# Designing a minibinder for DNA polymerase subunit beta

The target is DNA polymerase subunit beta from Geminocystaceae, possibly a single domain of it.

Target sequence: MLLLSHSEIEQRLKISLNQLFDICQQYNIKEMALFGSILRDDFNNKSDIDFLISFQPNTPQGLLTISKLKSHLESLLNYPVDITIKDSLKDGDNWIRRNEILNTAQTIYE

Starting binder sequence: SAEAEAEADRQTDAAAEKFRRALAENGGDVGDDAVNELKRDLGAAIKKFGIPRKIVRLIVEQIEKLLTPRFPKAKEYMAKVKDFLLN

All structures and effects on binding described here are computer predictions, not laboratory measurements.

## The binder's first and third helices

Problem: What does changing threonine 12 to leucine, in the binder's first helix, do to the starting design?

Solution: The mutant is predicted to bind more tightly and becomes the incumbent, the design that later mutants build on and are compared with. Thr12 only grazes the target's Leu63 and Leu64, whereas Leu12 rests against both. A larger, nonpolar side chain probably suits this greasy pair better.

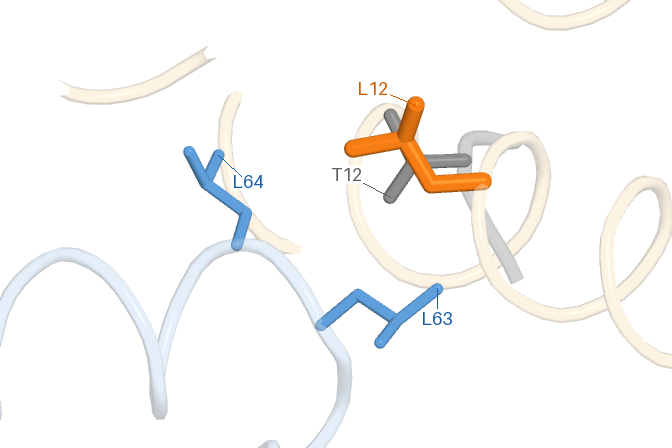
Threonine 12 to leucine beside target Leu63 and Leu64, with the old side chain gray, the new one orange and target residues blue. These views use one predicted model apiece and draw its polar contacts as dashes; the description keeps to bonds found in a majority of the models.

Problem: How does aspartate 13 to asparagine in the first helix fare together with leucine 58 to tyrosine in the third?

Solution: The pair is inferior by the score and is dropped. Asn13 keeps a hydrogen bond to the backbone of target Leu63 but loses contact with Gly62. Tyr58 still lies against target Ser67, Lys70 and Ser71 and adds a hydrogen bond to Glu74, while binder Lys54 loses its bond to Ser71. The blame cannot be assigned to either mutation.

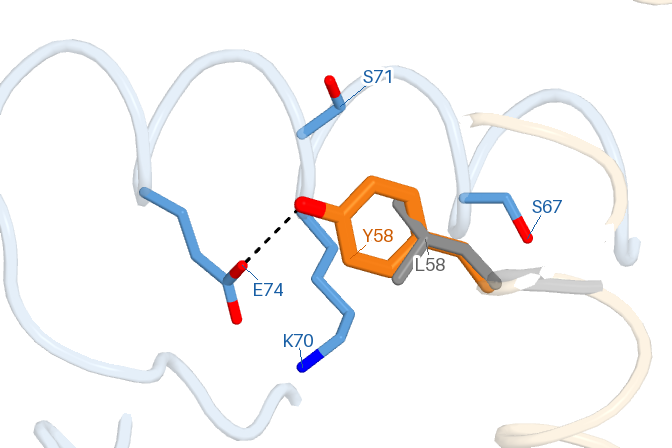
Leucine 58 to tyrosine, with target Ser67, Lys70, Ser71 and Glu74.

Problem: What follows from changing aspartate 9 to lysine in the first helix?

Solution: This is expected to hurt greatly, and the incumbent stays. Asp9 hydrogen-bonds to the target backbone from Gly62 through Thr65, and to the Thr65 side chain. With lysine, the binder cannot be placed reliably. A target helix begins here, and the exposed backbone NH groups at a helix start generally welcome a negative charge, which likely explains the result.

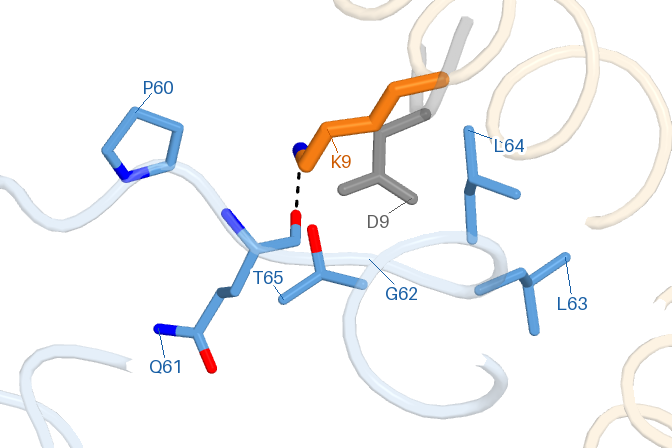
Aspartate 9 to lysine, with target Pro60 through Thr65.

Problem: What about aspartate 9 to glutamate, combined with lysine 54 to valine in the third helix?

Solution: The mutant is superior by the score, and both mutations enter the incumbent. Glu9 keeps the negative charge, the bonds to the backbone of target Gly62, Leu64 and Thr65, and the bond to the Thr65 side chain, though not the one to Leu63. Val54 merely brushes target Ser71, where lysine made a hydrogen bond. Binder Gln62 gains contact with target Ile66, but several contacts with Leu63 and Leu64 fade. These changes do not clearly explain the gain.

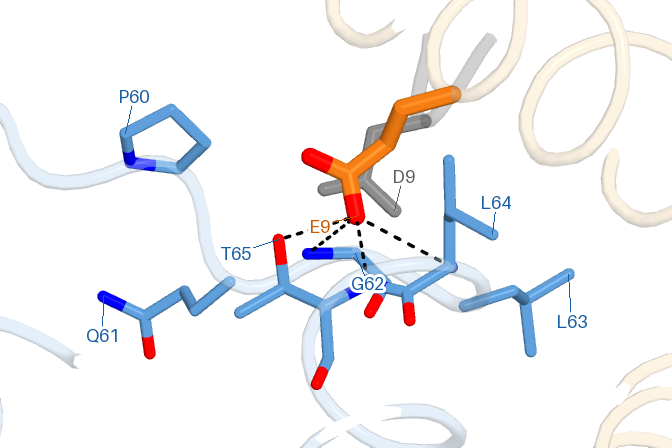
Aspartate 9 to glutamate, with target Pro60 through Thr65.

Problem: Where does leucine 12 to tyrosine, paired with lysine 65 to leucine in the third helix, leave the design?

Solution: It is predicted to bind far more weakly, so neither is kept. Tyr12 makes fuller contact with target Leu63 and Leu64 than Leu12 now does. Leu65, however, forfeits lysine's salt bridge to target Asp82 and its hydrogen bond to the backbone of Ile83. That loss is a plausible cause, but the bulky tyrosine may contribute too.

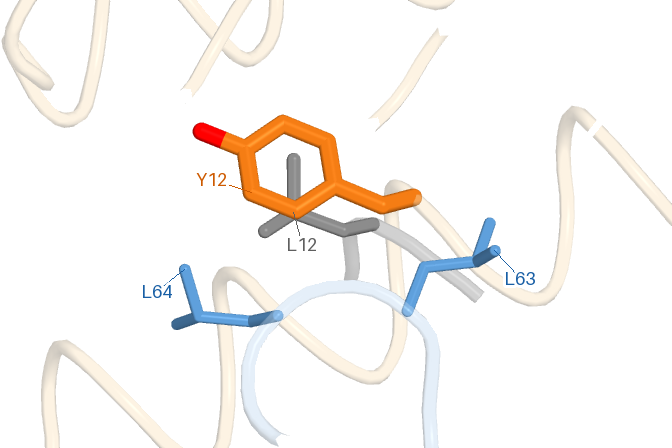
Leucine 12 to tyrosine, with target Leu63 and Leu64.

## The N-terminal end and neighboring helices

Problem: Does shortening glutamate 5 to aspartate, early in the first helix, matter?

Solution: The score is essentially unchanged, and the incumbent stands. Both acids form a salt bridge with target Lys68, so either length appears to serve. Asp5 also touches target Leu64, with no evident benefit.

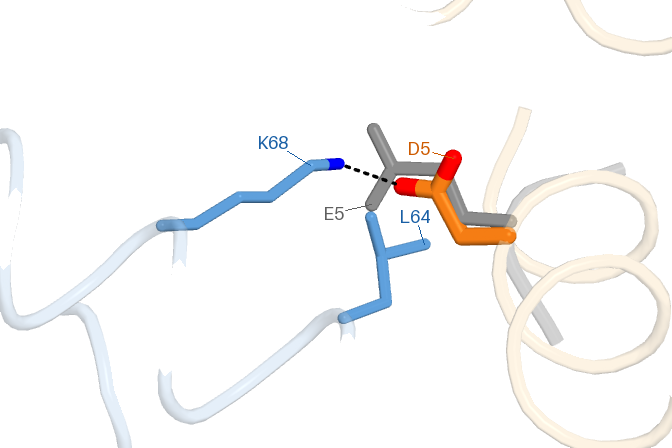
Glutamate 5 to aspartate, with target Leu64 and Lys68.

Problem: What is the effect of alanine 2 to proline at the start of the first helix?

Solution: It is expected neither to help nor to hurt, and is not adopted. Neither residue has lasting contact with the target, and helices generally tolerate proline in their first turn.

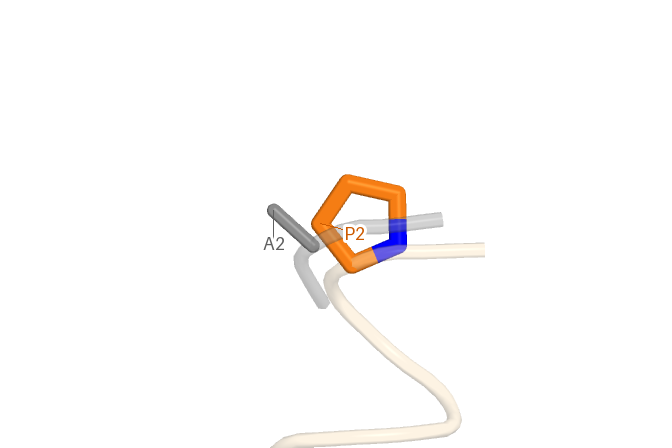
Alanine 2 to proline, with no target residue near enough to draw.

Problem: How does the third helix take valine 54 to serine along with isoleucine 59 to asparagine?

Solution: The mutant is far inferior by the score and is discarded. No dependable binding arrangement emerges. In the incumbent, Val54 only skims target Ser71, while Ile59 leans on Leu63 and has a backbone hydrogen bond with Ser67. Putting a polar amide against Leu63 seems the likelier problem, although the mutations are not separated.

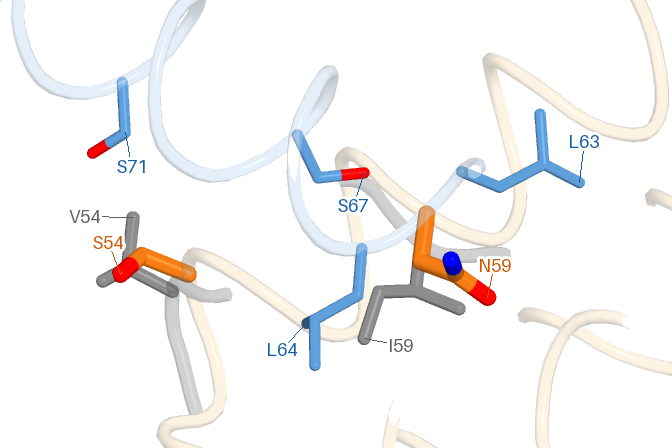
Isoleucine 59 to asparagine and valine 54 to serine, with target Leu63, Leu64, Ser67 and Ser71.

Problem: What if glutamate 5 to aspartate comes with glycine 43 to glutamate in the second helix?

Solution: Predicted binding stays about level, and neither is carried forward. Asp5 again pairs with target Lys68 and touches Leu64. Position 43 makes no sustained target contact before or after, so its new charge probably matters little.

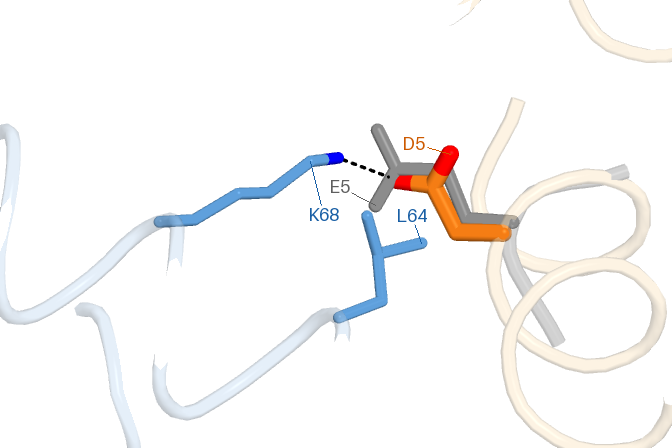
Glutamate 5 to aspartate, with target Leu64 and Lys68.

Problem: What comes of lysine 48 to arginine in the second helix plus valine 60 to proline in the third?

Solution: The mutant roughly ties with the incumbent by the score and does not replace it. Neither position engages the target, yet other contacts shift. Binder Ile59 and Gln62 let go of target Leu63, and Ile59 loses its bond with Ser67. Binder Leu12 regains Leu63, while Lys65 bonds to target Thr84 and nears the like-charged Arg97. Proline may distort the helix, with gains and losses offsetting each other.

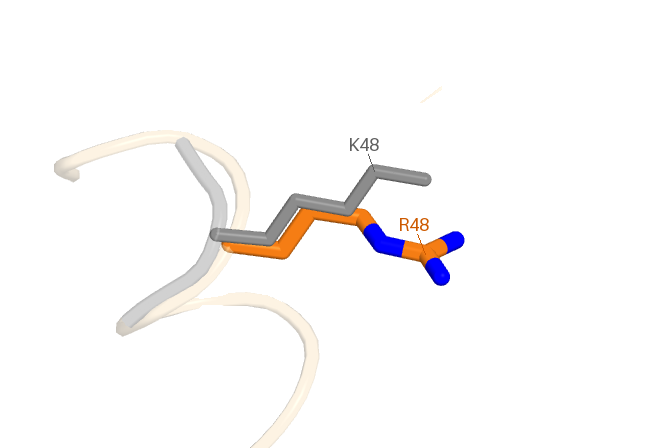
Lysine 48 to arginine, with no target residue within drawing range.

## Position 9 and the surrounding surface

Problem: How does the first helix respond to glutamate 5 to glutamine together with glutamate 9 to threonine?

Solution: The combination is expected to hurt badly and is set aside. Gln5 loses the salt bridge to target Lys68. Thr9 has only faint contact with target Gly62 and Leu64, and none of glutamate's hydrogen bonds. Both positions lose an acid and its interactions, so either could contribute.

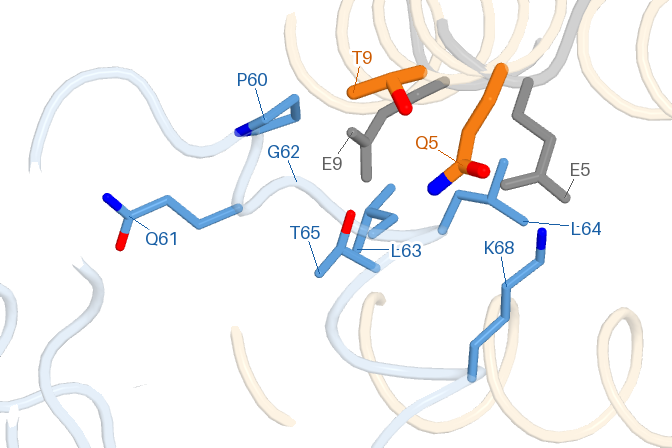
Glutamate 9 to threonine and glutamate 5 to glutamine, with target Pro60 through Thr65 and Lys68.

Problem: What does glutamate 9 to valine do on its own?

Solution: Much weaker binding is predicted, and Glu9 stays. Val9 touches target Leu64, as binder Ile51 and Ile59 now also do, but its side chain cannot form hydrogen bonds. Binder Gln62 also loses target Ile66. Nonpolar contact apparently cannot replace an acid at the start of the target helix.

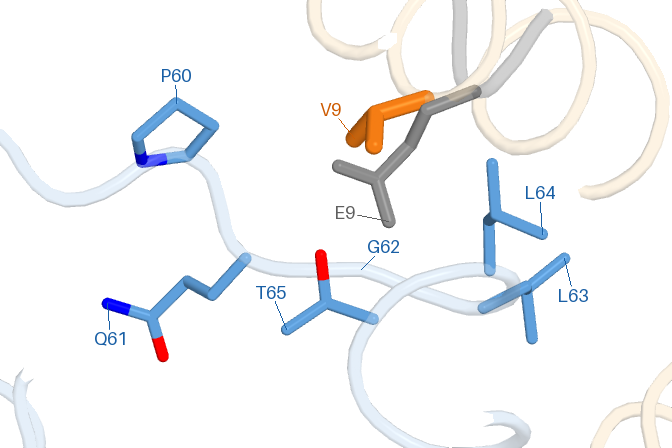
Glutamate 9 to valine, with target Pro60 through Thr65.

Problem: Does alanine 45 to threonine, in the second helix, change the outlook?

Solution: The score hardly moves, so the incumbent remains. Neither side chain holds any contact with the target, which fits the lack of effect.

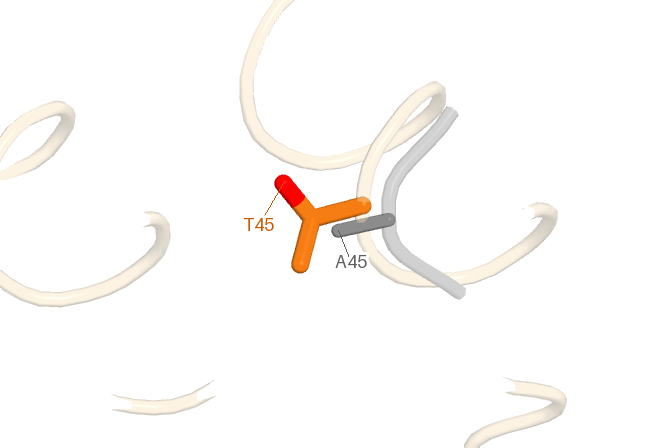
Alanine 45 to threonine, with no target residue close enough to show.

Problem: What happens on changing glutamate 9 to lysine?

Solution: This mutant is far inferior by the score and is not retained. As when lysine replaced aspartate, the prediction finds no trustworthy placement. A positive amine cannot accept the hydrogen bonds that glutamate takes from the target's Gly62 to Thr65 stretch, which is the probable reason.

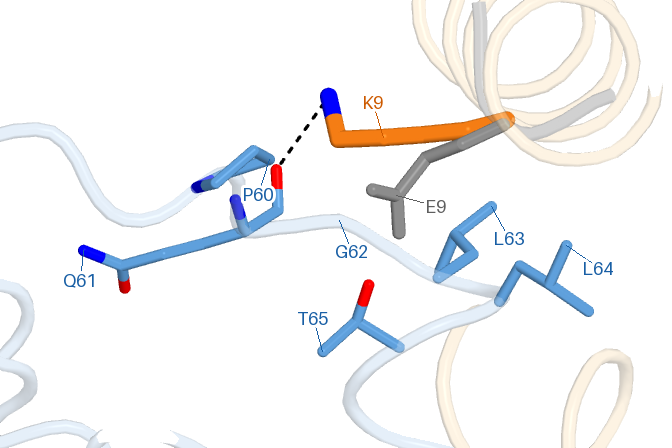
Glutamate 9 to lysine, with target Pro60 through Thr65.

Problem: How does alanine 6 to arginine, about a turn away in the first helix, fare?

Solution: It is predicted to bind about as well as the incumbent and is left out. Arg6 reaches target Pro60, where alanine makes no regular contact. This peripheral touch seems to add little.

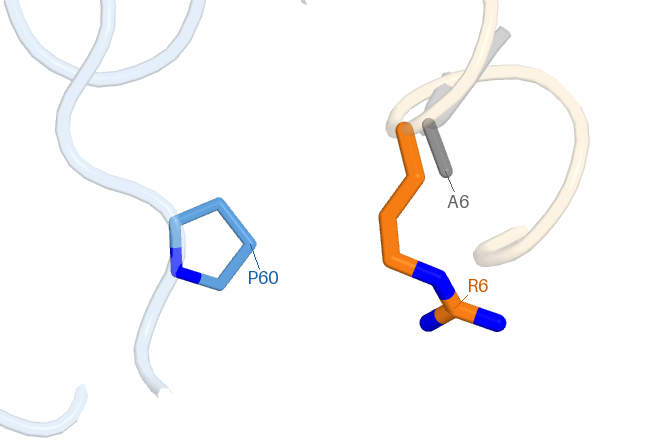
Alanine 6 to arginine, with target Pro60.

## Binder position 62 and the first helix

Problem: What results from glutamate 5 to aspartate with glutamine 62 to arginine in the third helix?

Solution: The pair is expected to help, and the mutant becomes the incumbent. Asp5 keeps the salt bridge to target Lys68 and touches Leu64. Arg62 preserves glutamine's contacts with target Leu63 and Ile66 and adds a hydrogen bond to the backbone of Ile83, in a strand. Since Asp5 alone made no difference, arginine probably supplies the gain, its long chain lying on nonpolar residues while its tip reaches the strand.

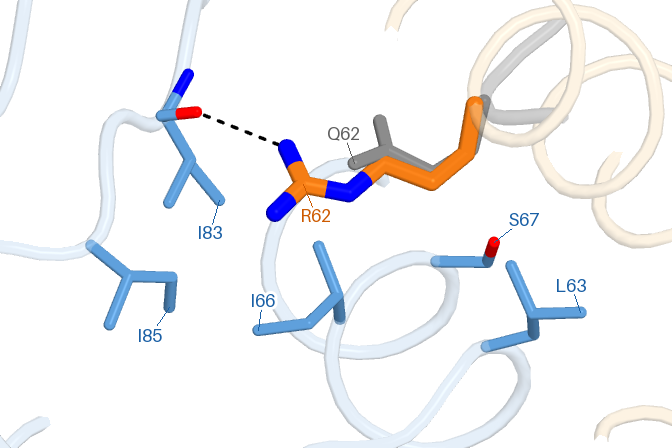
Glutamine 62 to arginine, with target Leu63, Ile66, Ser67, Ile83 and Ile85.

Problem: What do isoleucine 55 to glutamate and arginine 62 to proline, both in the third helix, do together?

Solution: Predicted binding is far weaker, and both are rejected. The complex has no reliable modelled arrangement. Ile55 had rested against target Ser67 and Lys68, and Arg62 had linked Leu63 and Ile66 with Ile83. Glutamate could bury a charge, while proline removes arginine's reach and may bend the helix. Either might be responsible.

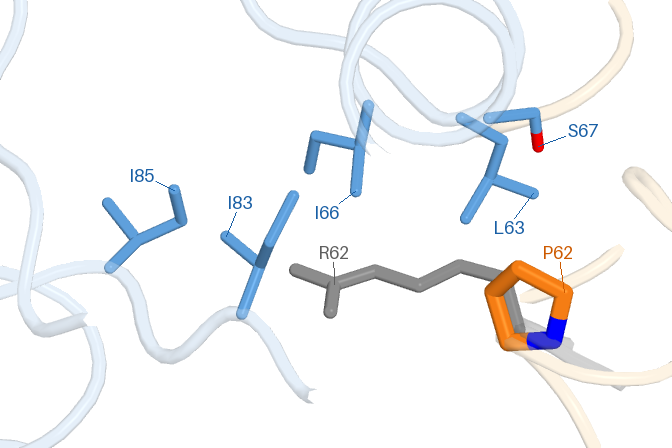
Arginine 62 to proline, with target Leu63, Ile66, Ser67, Ile83 and Ile85.

Problem: How does glutamate 9 to isoleucine perform alongside leucine 12 to tyrosine?

Solution: By the score it is greatly inferior, and the incumbent holds. Ile9 contacts target Pro60 and Leu64, and Tyr12 covers Leu63 as well as Leu64, but the hydrogen bonds of Glu9 vanish. The valine result suggests that this loss could be enough. Tyr12 has appeared only with another mutation, so its own effect is unknown.

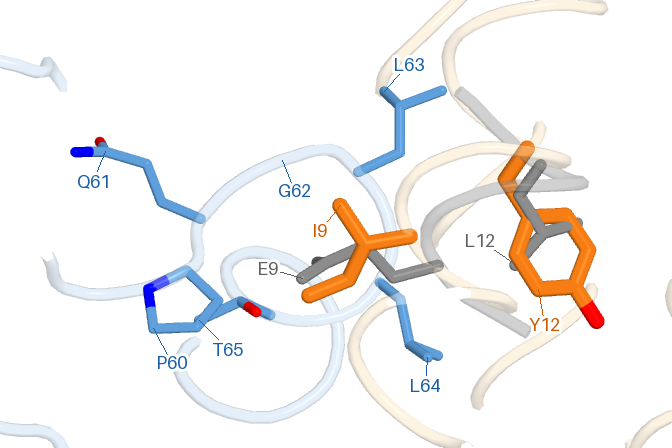
Glutamate 9 to isoleucine and leucine 12 to tyrosine, with target Pro60 through Thr65.

Problem: What does returning glutamate 9 to aspartate do?

Solution: Predicted binding is about the same, so Glu9 is kept. Asp9 bonds to the target backbone from Gly62 through Thr65 and to the Thr65 side chain, and binder Leu12, Ile51 and Ile59 regain contacts with the target's leucine pair. Charge appears to matter more than length. This hints that Val54 contributed to the earlier gain alongside Glu9, though it is never tested alone.

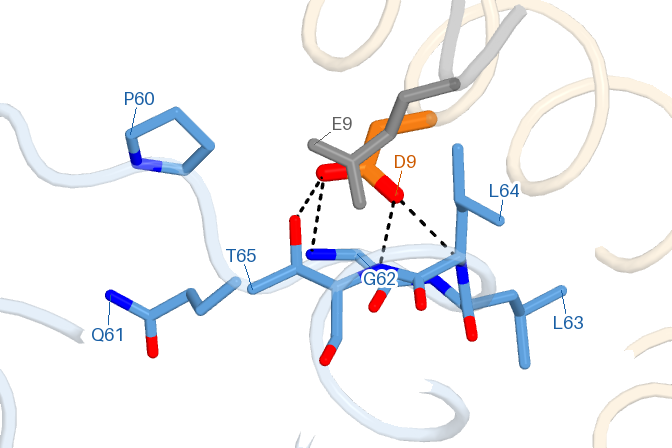
Glutamate 9 to aspartate, with target Pro60 through Thr65.

## What this target wants

The best design carries Asp5, Glu9, Leu12, Val54 and Arg62. It is far superior to the starting design by the score, and its interface is predicted with confidence.

Final binder sequence: SAEADAEAERQLDAAAEKFRRALAENGGDVGDDAVNELKRDLGAAIKKFGIPRVIVRLIVERIEKLLTPRFPKAKEYMAKVKDFLLN

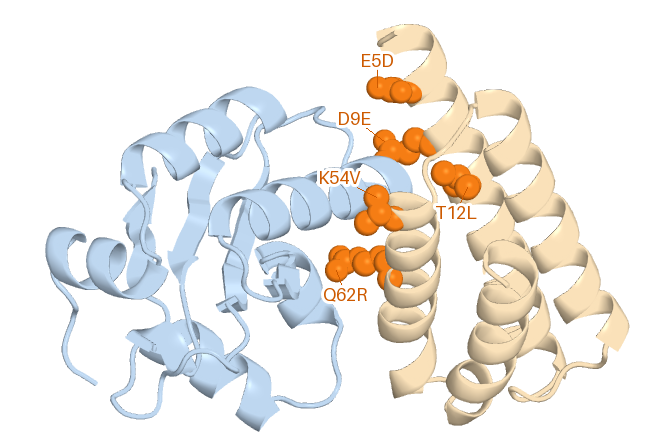
The final complex, with the target pale blue, the binder pale orange and side chains that differ from the start as orange spheres.

Above all, the predictions favor aspartate or glutamate at binder position 9, hydrogen-bonded to the start of the target helix around Gly62 to Thr65. Every mutant with lysine, valine, threonine or isoleucine there is expected to bind far more weakly. Nearby, either acid at position 5 pairs with target Lys68, and Asp13 bonds to the backbone of Leu63.

They also favor nonpolar cover for target Leu63 and Leu64, with leucine preferred to threonine at binder position 12. In the modelled third helix, Ile59 and Ile63 meet target Leu63, while Ile55 and Leu58 lie along the surface from Ser67 to Ser71. Long, positively charged side chains suit the target's strand, where binder Arg62 and Lys65 bond to the Ile83 backbone and Lys65 pairs with Asp82.

The main thing to avoid is losing the acid at position 9. Polar replacements at binder positions 55 and 59, proline at 62 and leucine at 65 also look risky, though that evidence comes only from paired mutations. The changes tried at positions 2, 6, 43, 45, 48 and 60 leave predicted binding about where it was.